# Tuning a minibinder against a Ferrovibrio nuclear transport factor 2 family protein

The starting design was a 77-residue minibinder that laid a four-stranded sheet against its target, a nuclear transport factor 2 family protein from Ferrovibrio. All structures and binding changes described here were computed, not observed in experiments.

Target sequence: MTAVNPQITDILEIVQVYLDGLYAGDTAKLRQAFHPASSLFASADGKLVQVPREDWCKMVEGRPAPQAKGQGREHDRILSVDMTGPDTAMVKLNCAILPRLFTDYLSLIRLDGRWQIISKTYTFETLPA

Starting binder sequence: MVKLIFPLKNPETGDEVYVVVYPHKDADGKTIYTIAIFLKKPNSNIWVVVQFEIVPDEEFDEAKEKAKEEARRIISQ

Predicted starting complex, target first:
């Protein structure tokens, strides 16, 4: 008998909401997926980038979305889900805002039965023109 | 919405495979589907994608059945 782990489908759902939100520039979906206290982190040119969720949503609203620019979905790919216990997970994925191809490490927590992204640490490469 | 459509477990190895489907919209607003196969080894907390494709709506039923066949092949390794 094969039992489905309901936690993994809930995690995958929240991550897909994030990917759809980013693709469409839909900050309602981004706020659904990310905890209000969350931040995005990167190392850029030797400096810490930290962007709280609300500042990030403003940046998303201020630019053309990948969907509006005609970008496809072929780069949006969940690579792995690592679960420890009932309330903590990490997800690795690729996505794109071309010409940038991102790798994200998402940390997720479950609070009151709901999974949310609490941290995104990312890097990107710029694809050739 | 994520849909887990084909869970398998090999009782001899403990390996688990899930076929997962998610509907999206493309740039033209047409429905497309991601079909992904995840594998978990029994000594790991990690589900890893081992196959991934995006198909248009009209190819979905065939692609889903092919993914189930591939999942059976993977779990028997």
């Amino acid at each position: 008998m094969t039992a489905v782990n309901p936690q993994i489908t809930d995690i995958l759902e929240i991550v897909q909401v994030y990917l759809d939100g980013l693709y469409a520039g839909d900050t309602a979906k981004l706020r659904q997926a990310f905890h209000p206290a969350s931040s995005l982190f990167a190392s850029a040119d030797g400096k810490l980038v930290q962007v709280p969720r609300e500042d990030w949503c403003k940046m998303v609203e201020g630019r053309p979305a990948p969907q509006a620019k005609g970008q496809g979905r072929e780069h949006d790919r969940i690579l792995s889900v690592d679960m420890t216990g009932p309330d903590t997970a990490m997800v690795k994925l690729n996505c794109a805002i071309l010409p940038r191809l991102f790798t994200d490490y998402l940390s997720l927590i479950r609070l009151d039965g709901r999974w949310q992204i609490i941290s995104k640490t990312y890097t990107f490469e710029t694809l050739p023109a | 919405m994520v849909k887990l459509i084909f869970p398998l477990k090999n009782p001899e190895t403990g390996d688990e495979v899930y076929v997962v489907v998610y509907p999206h919209k493309d740039a033209d607003g047409k429905t497309i589907y991601t079909i992904a196969i995840f594998l978990k080894k029994p000594n790991s907390n990690i589900w890893v994608v081992v196959q991934f494709e995006i198909v248009p709506d009209e190819e979905f039923d065939e692609a889903k059945e092919k993914a189930k066949e591939e999942a059976r092949r993977i779990i028997s390794q």

Binder N45, W47 and V49, in and just before strand 4, formed backbone hydrogen bonds with M83, V81 and L79 of a target strand. The face of the binder's sheet covered the target helix bearing I8, L12 and Q16, while the end of strand 2 and the following loop reached target Y23, Q67 and R73. Each variant was made from the working design, meaning the best one so far.

## 1. P7E and E12R

Binder P7, in strand 1, rested on target T2 and V4, while binder loop residue E12 had no steady partner. According to the prediction, the variant bound about as well as the starting design, which was kept. E7 retained only the contact with target T2, and R12 found no lasting partner, suggesting that the proline's packing was dispensable.

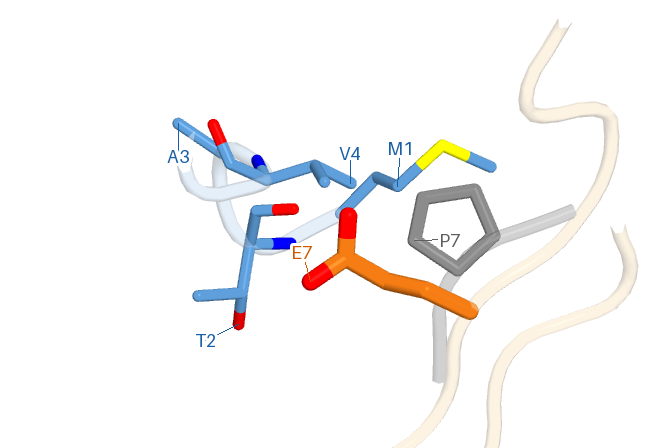
P7E beside target M1, T2, A3 and V4, with the old side chain gray, the new one orange and target residues blue. In every panel, a dashed line is a polar contact in that particular model; the discussion ignores those that don't recur across predictions.

## 2. A27P and V49A

Binder loop residue A27 touched target G70 and made a backbone hydrogen bond to target Y23; V49, in strand 4, lay against target L79. In the model, the binder bearing both mutations performed like the working design, and neither was adopted.

P27 traded its hydrogen bond for contact with target G72, and binder H24 lost a bond to target D20. A49 preserved both packing and backbone pairing with target L79, which may explain why a smaller side chain sufficed.

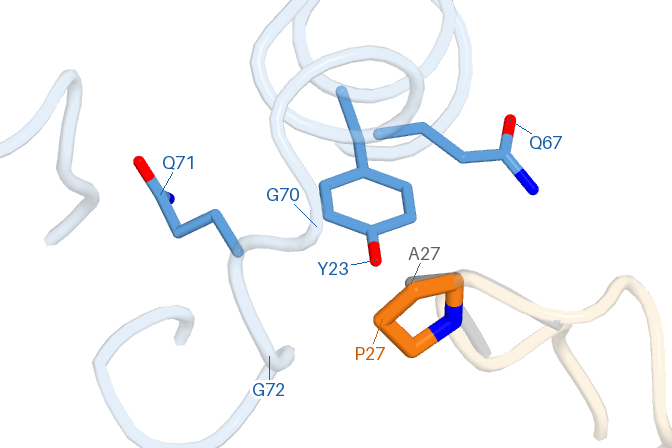
A27P near target Y23, G70 and G72.

## 3. A27Q and W47E

Binder A27 sat by target Y23 and G70, and W47, in strand 4, covered target I8. The variant was predicted to associate far less readily than the working design and was discarded.

Q27 kept the alanine's contacts. E47 still paired with target V81 but left target I8 for M83, and several contacts shifted elsewhere. Placing a carboxylate on a hydrophobic patch was the likelier cause, although it was not tested alone.

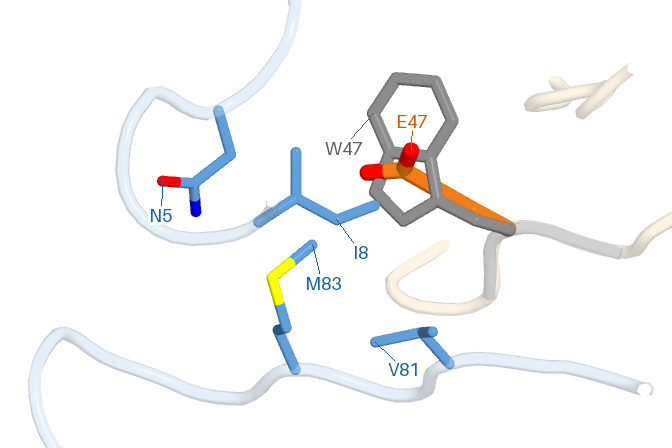
W47E among target N5, I8, V81 and M83.

## 4. D26Y and N45M

Binder D26, ending strand 2, bonded through its backbone to target Q67, and loop residue N45 lay against target M83. The pair appeared to leave predicted affinity far lower, so the working design stood.

Y26 lost that bond and settled on target G72 and R73, while M45 kept only its backbone pairing. Binder L4, H24 and A27 each lost a contact too, so the larger side chains may have disturbed the overall fit.

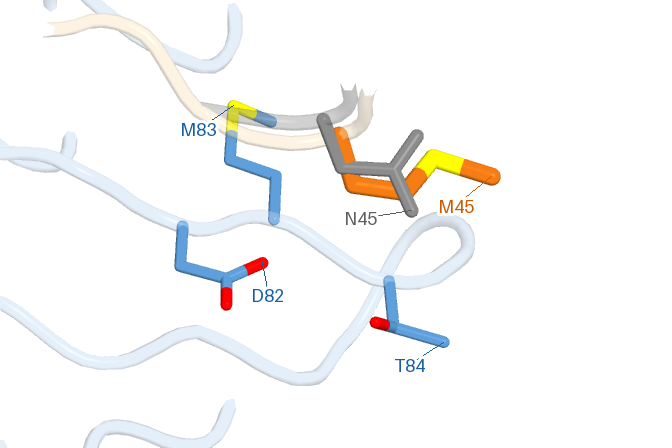
N45M beside target D82, M83 and T84.

## 5. V2W and W47Y

Binder V2, in the N-terminal loop, touched target L12 and E13, while W47 covered target I8. The computed change in binding was a large decrease, and both mutations were dropped.

W2 reached target Q16 and I78, and Y47 kept the original tryptophan's contacts. However, binder H24 lost its hold on target D20 and R73. Added bulk at position 2 may have shifted the sheet, though the smaller ring at 47 could also have contributed.

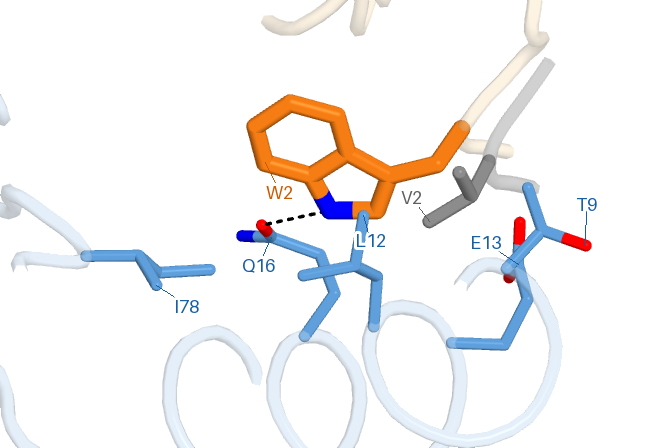
V2W near target L12, E13, Q16 and I78.

## 6. L4F, Y18N and F38Q

These binder positions spanned strands 1 to 3: L4 touched target V4, Y18 engaged target N5 and I8, and F38 rested on target L12 and I78. The prediction had this variant binding far worse than the working design, which was retained.

The variant could not be placed reliably on the target, so its contacts were unknown. Replacing two aromatic rings with polar amides plausibly removed much of the sheet's hydrophobic binding surface.

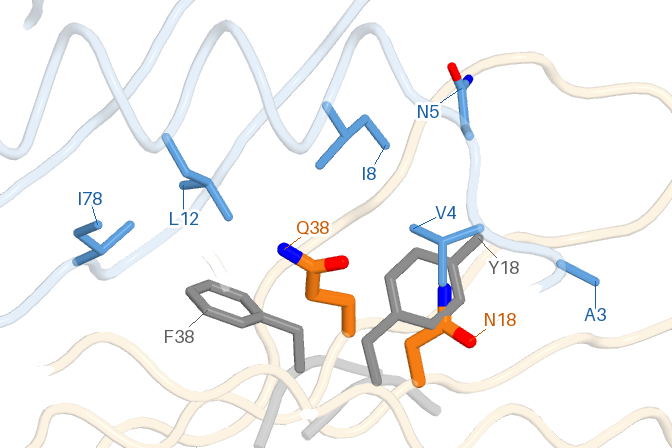
Y18N and F38Q with target N5, I8, L12 and I78.

## 7. H24M and V49L

Binder H24, in strand 2, hydrogen-bonded to target D20 and R73, and V49 touched target L79. The binder bearing these mutations outperformed the working design in the model and replaced it.

M24 gave up both hydrogen bonds but still lay along target R73, which gained a backbone bond from binder K25 and lost contact with binder I54. L49 added packing against target I78. A better nonpolar fit at either site may have outweighed the lost polar bonds, which must compete with water.

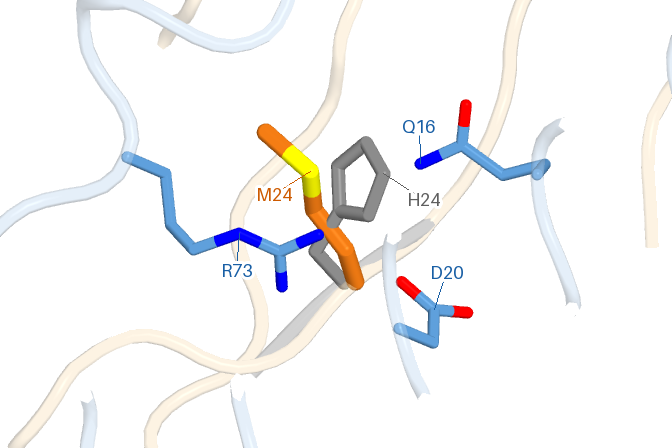
H24M beside target Q16, D20 and R73.

## 8. M24D and I54Q

The newly adopted M24 leaned on target R73, and binder I54, in strand 4, on target E74. The modelled variant associated far less readily, so the working design was unchanged.

D24 formed a salt bridge with target R73 and a hydrogen bond to target Q16, but sat near the negative charge of target D20. Q54 made only glancing contact, and binder residues 25 to 27 lost their backbone bonds to the target. Repulsion and lost contacts probably cost more than the salt bridge returned.

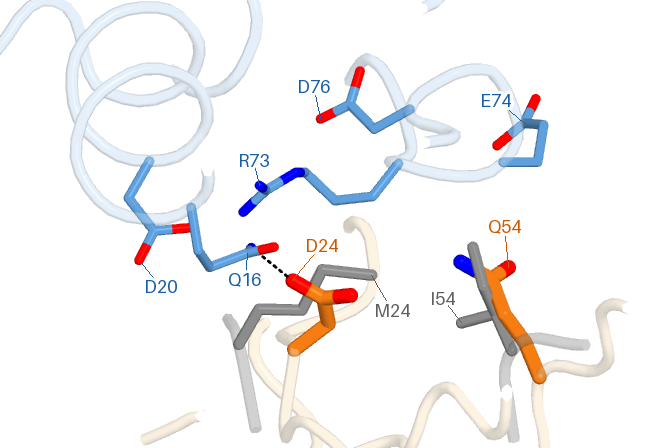
M24D and I54Q with target Q16, D20, R73 and E74.

## 9. Y22K, F52W and I54V

Binder Y22, in strand 2, touched target Q16, while F52 and I54, in strand 4, met target R77 and E74. Together the mutations seemed to leave predicted affinity lower, and they were set aside.

K22 hydrogen-bonded to target Q16, and W52 spread over target E74, D76 and R77, but V54 scarcely reached the surface. Weaker packing at position 54 may have mattered, though the contacts offered no clear explanation.

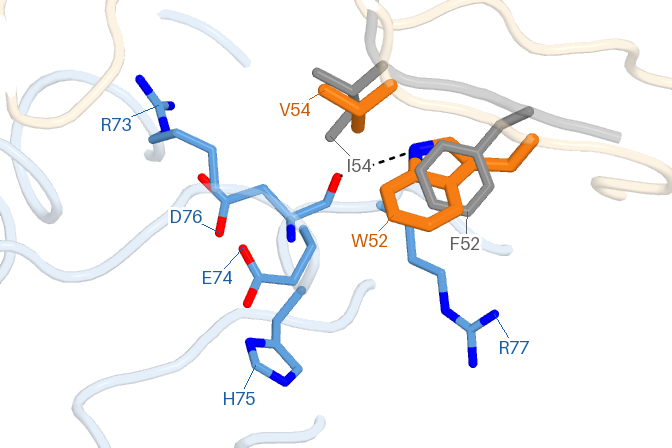
F52W and I54V near target R73, E74, D76 and R77.

## 10. P7E, V20F and Y22T

Binder P7 touched target V4, while V20 and Y22, in strand 2, faced target L12 and Q16. Computed binding increased, and all three mutations joined H24M and V49L in the working design.

F20 stretched across target I8, T9 and L12, as binder Y18 gave up its contact with target I8. E7 hydrogen-bonded to target N5, T22 stayed on target Q16, and binder W47 gained target M83. Fuller coverage of the helix by phenylalanine was a plausible cause, but no variant isolated it.

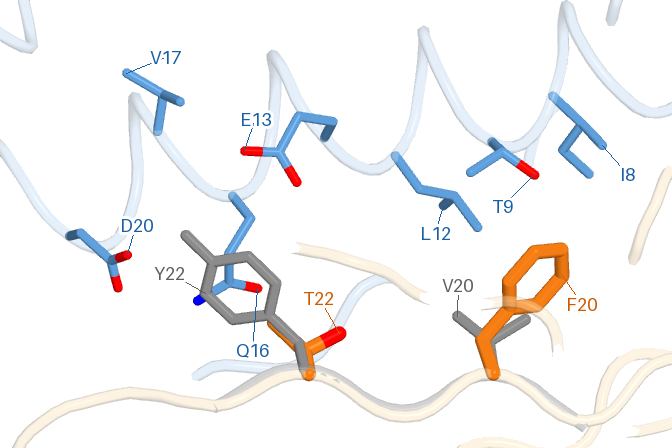
V20F and Y22T against target I8, T9, L12 and Q16.

## 11. M1R, A27P and F52Q

At the binder's N-terminus, M1 grazed target E13; A27 met target Y23 and G70, and F52 lay on target R77. According to the prediction, the variant bound much like the working design, which stayed in place.

R1 remained peripheral, and P27 again exchanged its hydrogen bond for packing. Q52 kept contact with target R77 and bonded to the backbone of target D76, suggesting that position 52 did not require a ring.

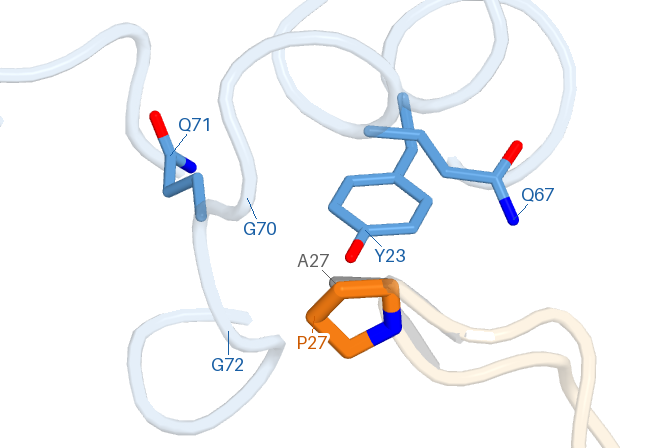
A27P beside target Y23, G70 and G72.

## 12. M1H, M24V and F52R

Binder M1 lay loosely by target E13, M24 against target R73, and F52 against target R77. The binder bearing all three mutations was predicted to perform like the working design and was not adopted.

H1 hydrogen-bonded to target E13, and R52 to the backbone of target R73 and D76, without evident benefit. V24 still touched target R73, so a smaller aliphatic side chain seemed adequate there.

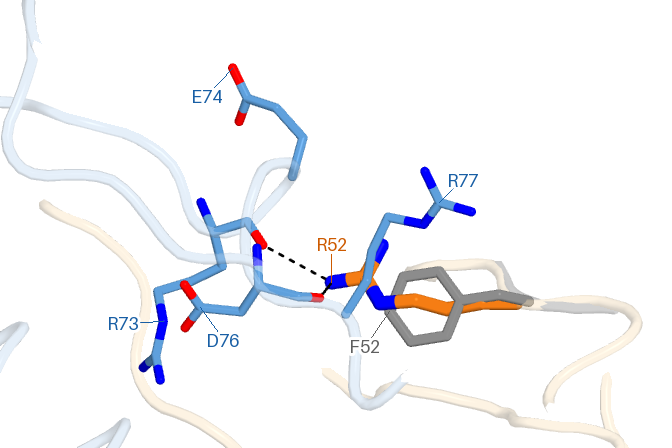
F52R among target R73, E74, D76 and R77.

## 13. D26W, N45L and W47L

Binder D26 bonded to target Q67, N45 engaged target M83 and T84, and W47 nestled among target V4, I8 and M83. The variant was expected to associate less readily than the working design and was dropped.

W26 exchanged its bond for packing on target G72, R73 and E74. Both leucines kept their backbone pairing, but L45 lost the asparagine's other contacts and L47 packed only against target I8. Strand pairing apparently needed support from well-fitting side chains.

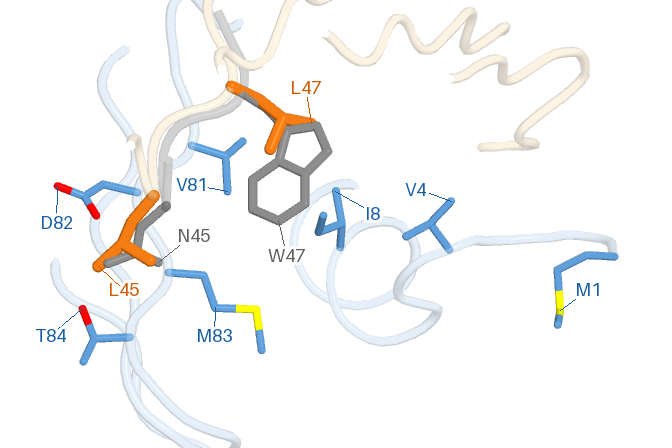
W47L and N45L with target V4, I8, V81, M83 and T84.

## 14. F38M and I46V

Binder F38, in strand 3, rested on target L12 and I78, and I46, in strand 4, on target D82. These mutations appeared to leave predicted affinity about where it was, and neither was carried forward.

V46 kept its contact, while M38 only brushed target L12 and the nearby target strand. Conservative hydrophobic replacements seemed tolerable here, perhaps because binder F20 also covered target L12.

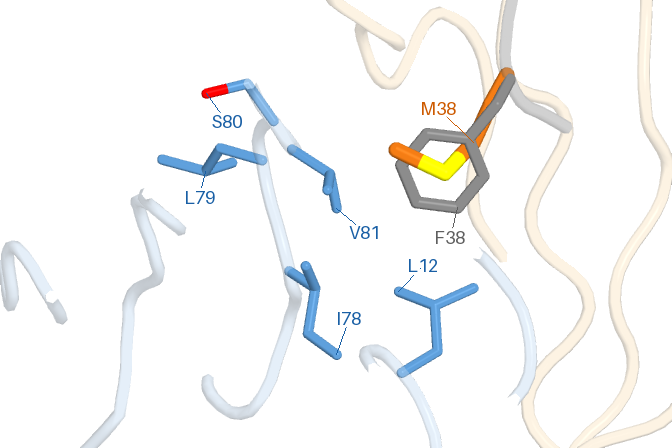
F38M near target L12 and I78 through V81.

## 15. E16R, F20L and L49Y

Binder E16, in strand 2, had no stable partner; F20 covered target I8, T9 and L12, and L49 touched target R77 and L79. Computed binding fell sharply, and the working design was kept.

R16 also lacked a partner, L20 hardly reached the helix, and Y49 held target L79 but lost target R77. Reduced helix coverage was consistent with variant 10, although the tyrosine or the charge reversal could have shared the blame.

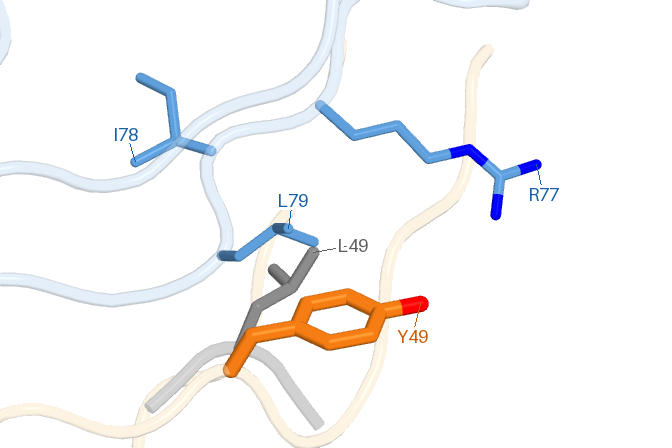
L49Y beside target R77, I78 and L79.

## 16. M24Y, I46S and W47F

Binder M24 lay on target R73, I46 on target D82, and W47 among target V4, I8 and M83. By the prediction, this variant bound worse than the working design, and it was discarded.

Y24 and S46 gained hydrogen bonds to target Q16 and D82, respectively, but binder K25 and D26 lost their backbone bonds. F47 touched target I8 and V81 while missing target V4 and M83. Crowding at position 24 and reduced reach at 47 were both plausible causes.

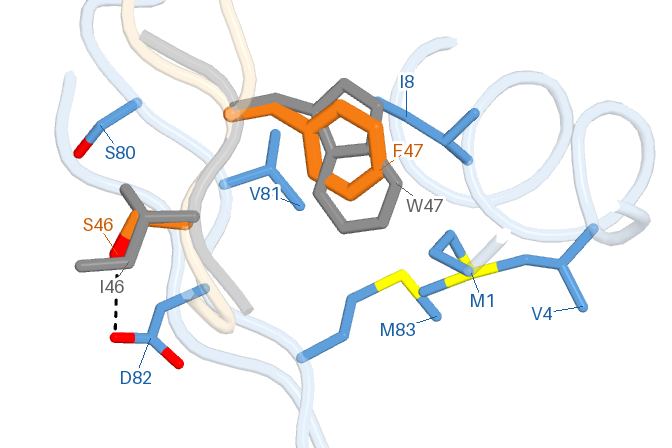
W47F and I46S with target V4, I8, V81, D82 and M83.

## 17. K9R and A27P

Binder K9, in strand 1, had no persistent contact in the working design, and A27 met target Y23 and G70. The modelled binder bearing both mutations performed like the working design and did not replace it. R9 stayed unengaged, and P27 once more lost the bond to target Y23 while gaining target G72, apparently an even trade.

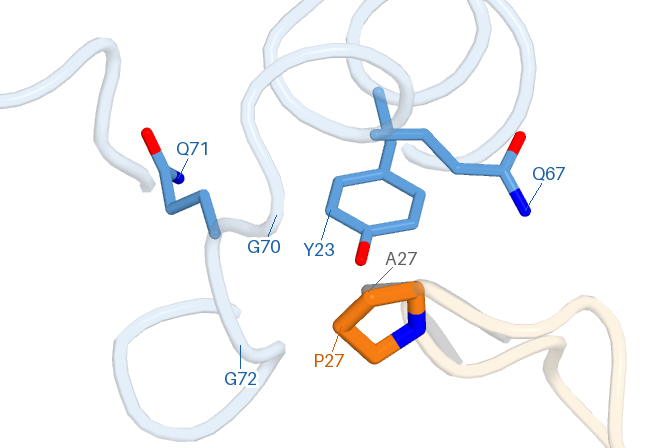
A27P with target Y23, G70 and G72.

## The final design and what the target wanted

The best design was variant 10, carrying P7E, V20F, Y22T, H24M and V49L. It was predicted to bind better than the start, with a confidently modelled interface.

Final binder sequence: MVKLIFELKNPETGDEVYVFVTPMKDADGKTIYTIAIFLKKPNSNIWVLVQFEIVPDEEFDEAKEKAKEEARRIISQ

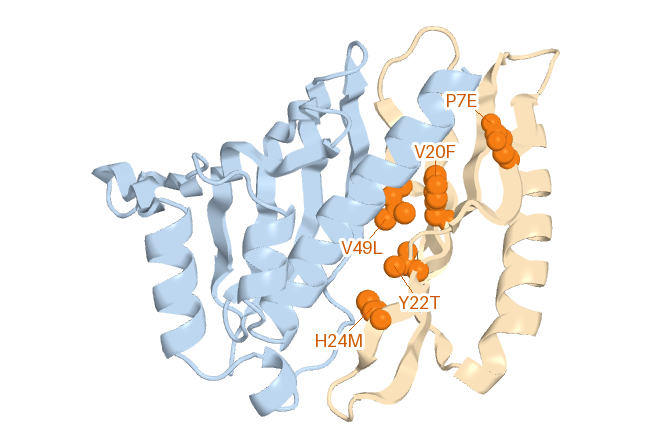
The final complex, with the target pale blue, the binder pale orange and side chains that differ from the start as orange spheres.

The predictions favored a binder that paired its backbone with target L79, V81 and M83 and covered the neighboring helix with large hydrophobic side chains. That meant phenylalanine at binder position 20 and tryptophan at 47, supported by asparagine at 45, leucine at 49 and a nonpolar residue at 38. Near target R73, they favored an aliphatic residue at binder position 24, with the backbone bonds of K25 and D26 intact. Binder positions 1, 27 and 52 tolerated varied chemistry.

Because mutations came in groups, the individual warnings remained inferences. Every variant that replaced W47 lost predicted affinity, as did those with aspartate or tyrosine at binder position 24, tryptophan at 2, polar amides at 18 and 38, or bulkier residues at 26 and 45. Across the series, extra hydrogen bonds were a poor guide to predicted binding, and well-fitted hydrophobic packing was a better one.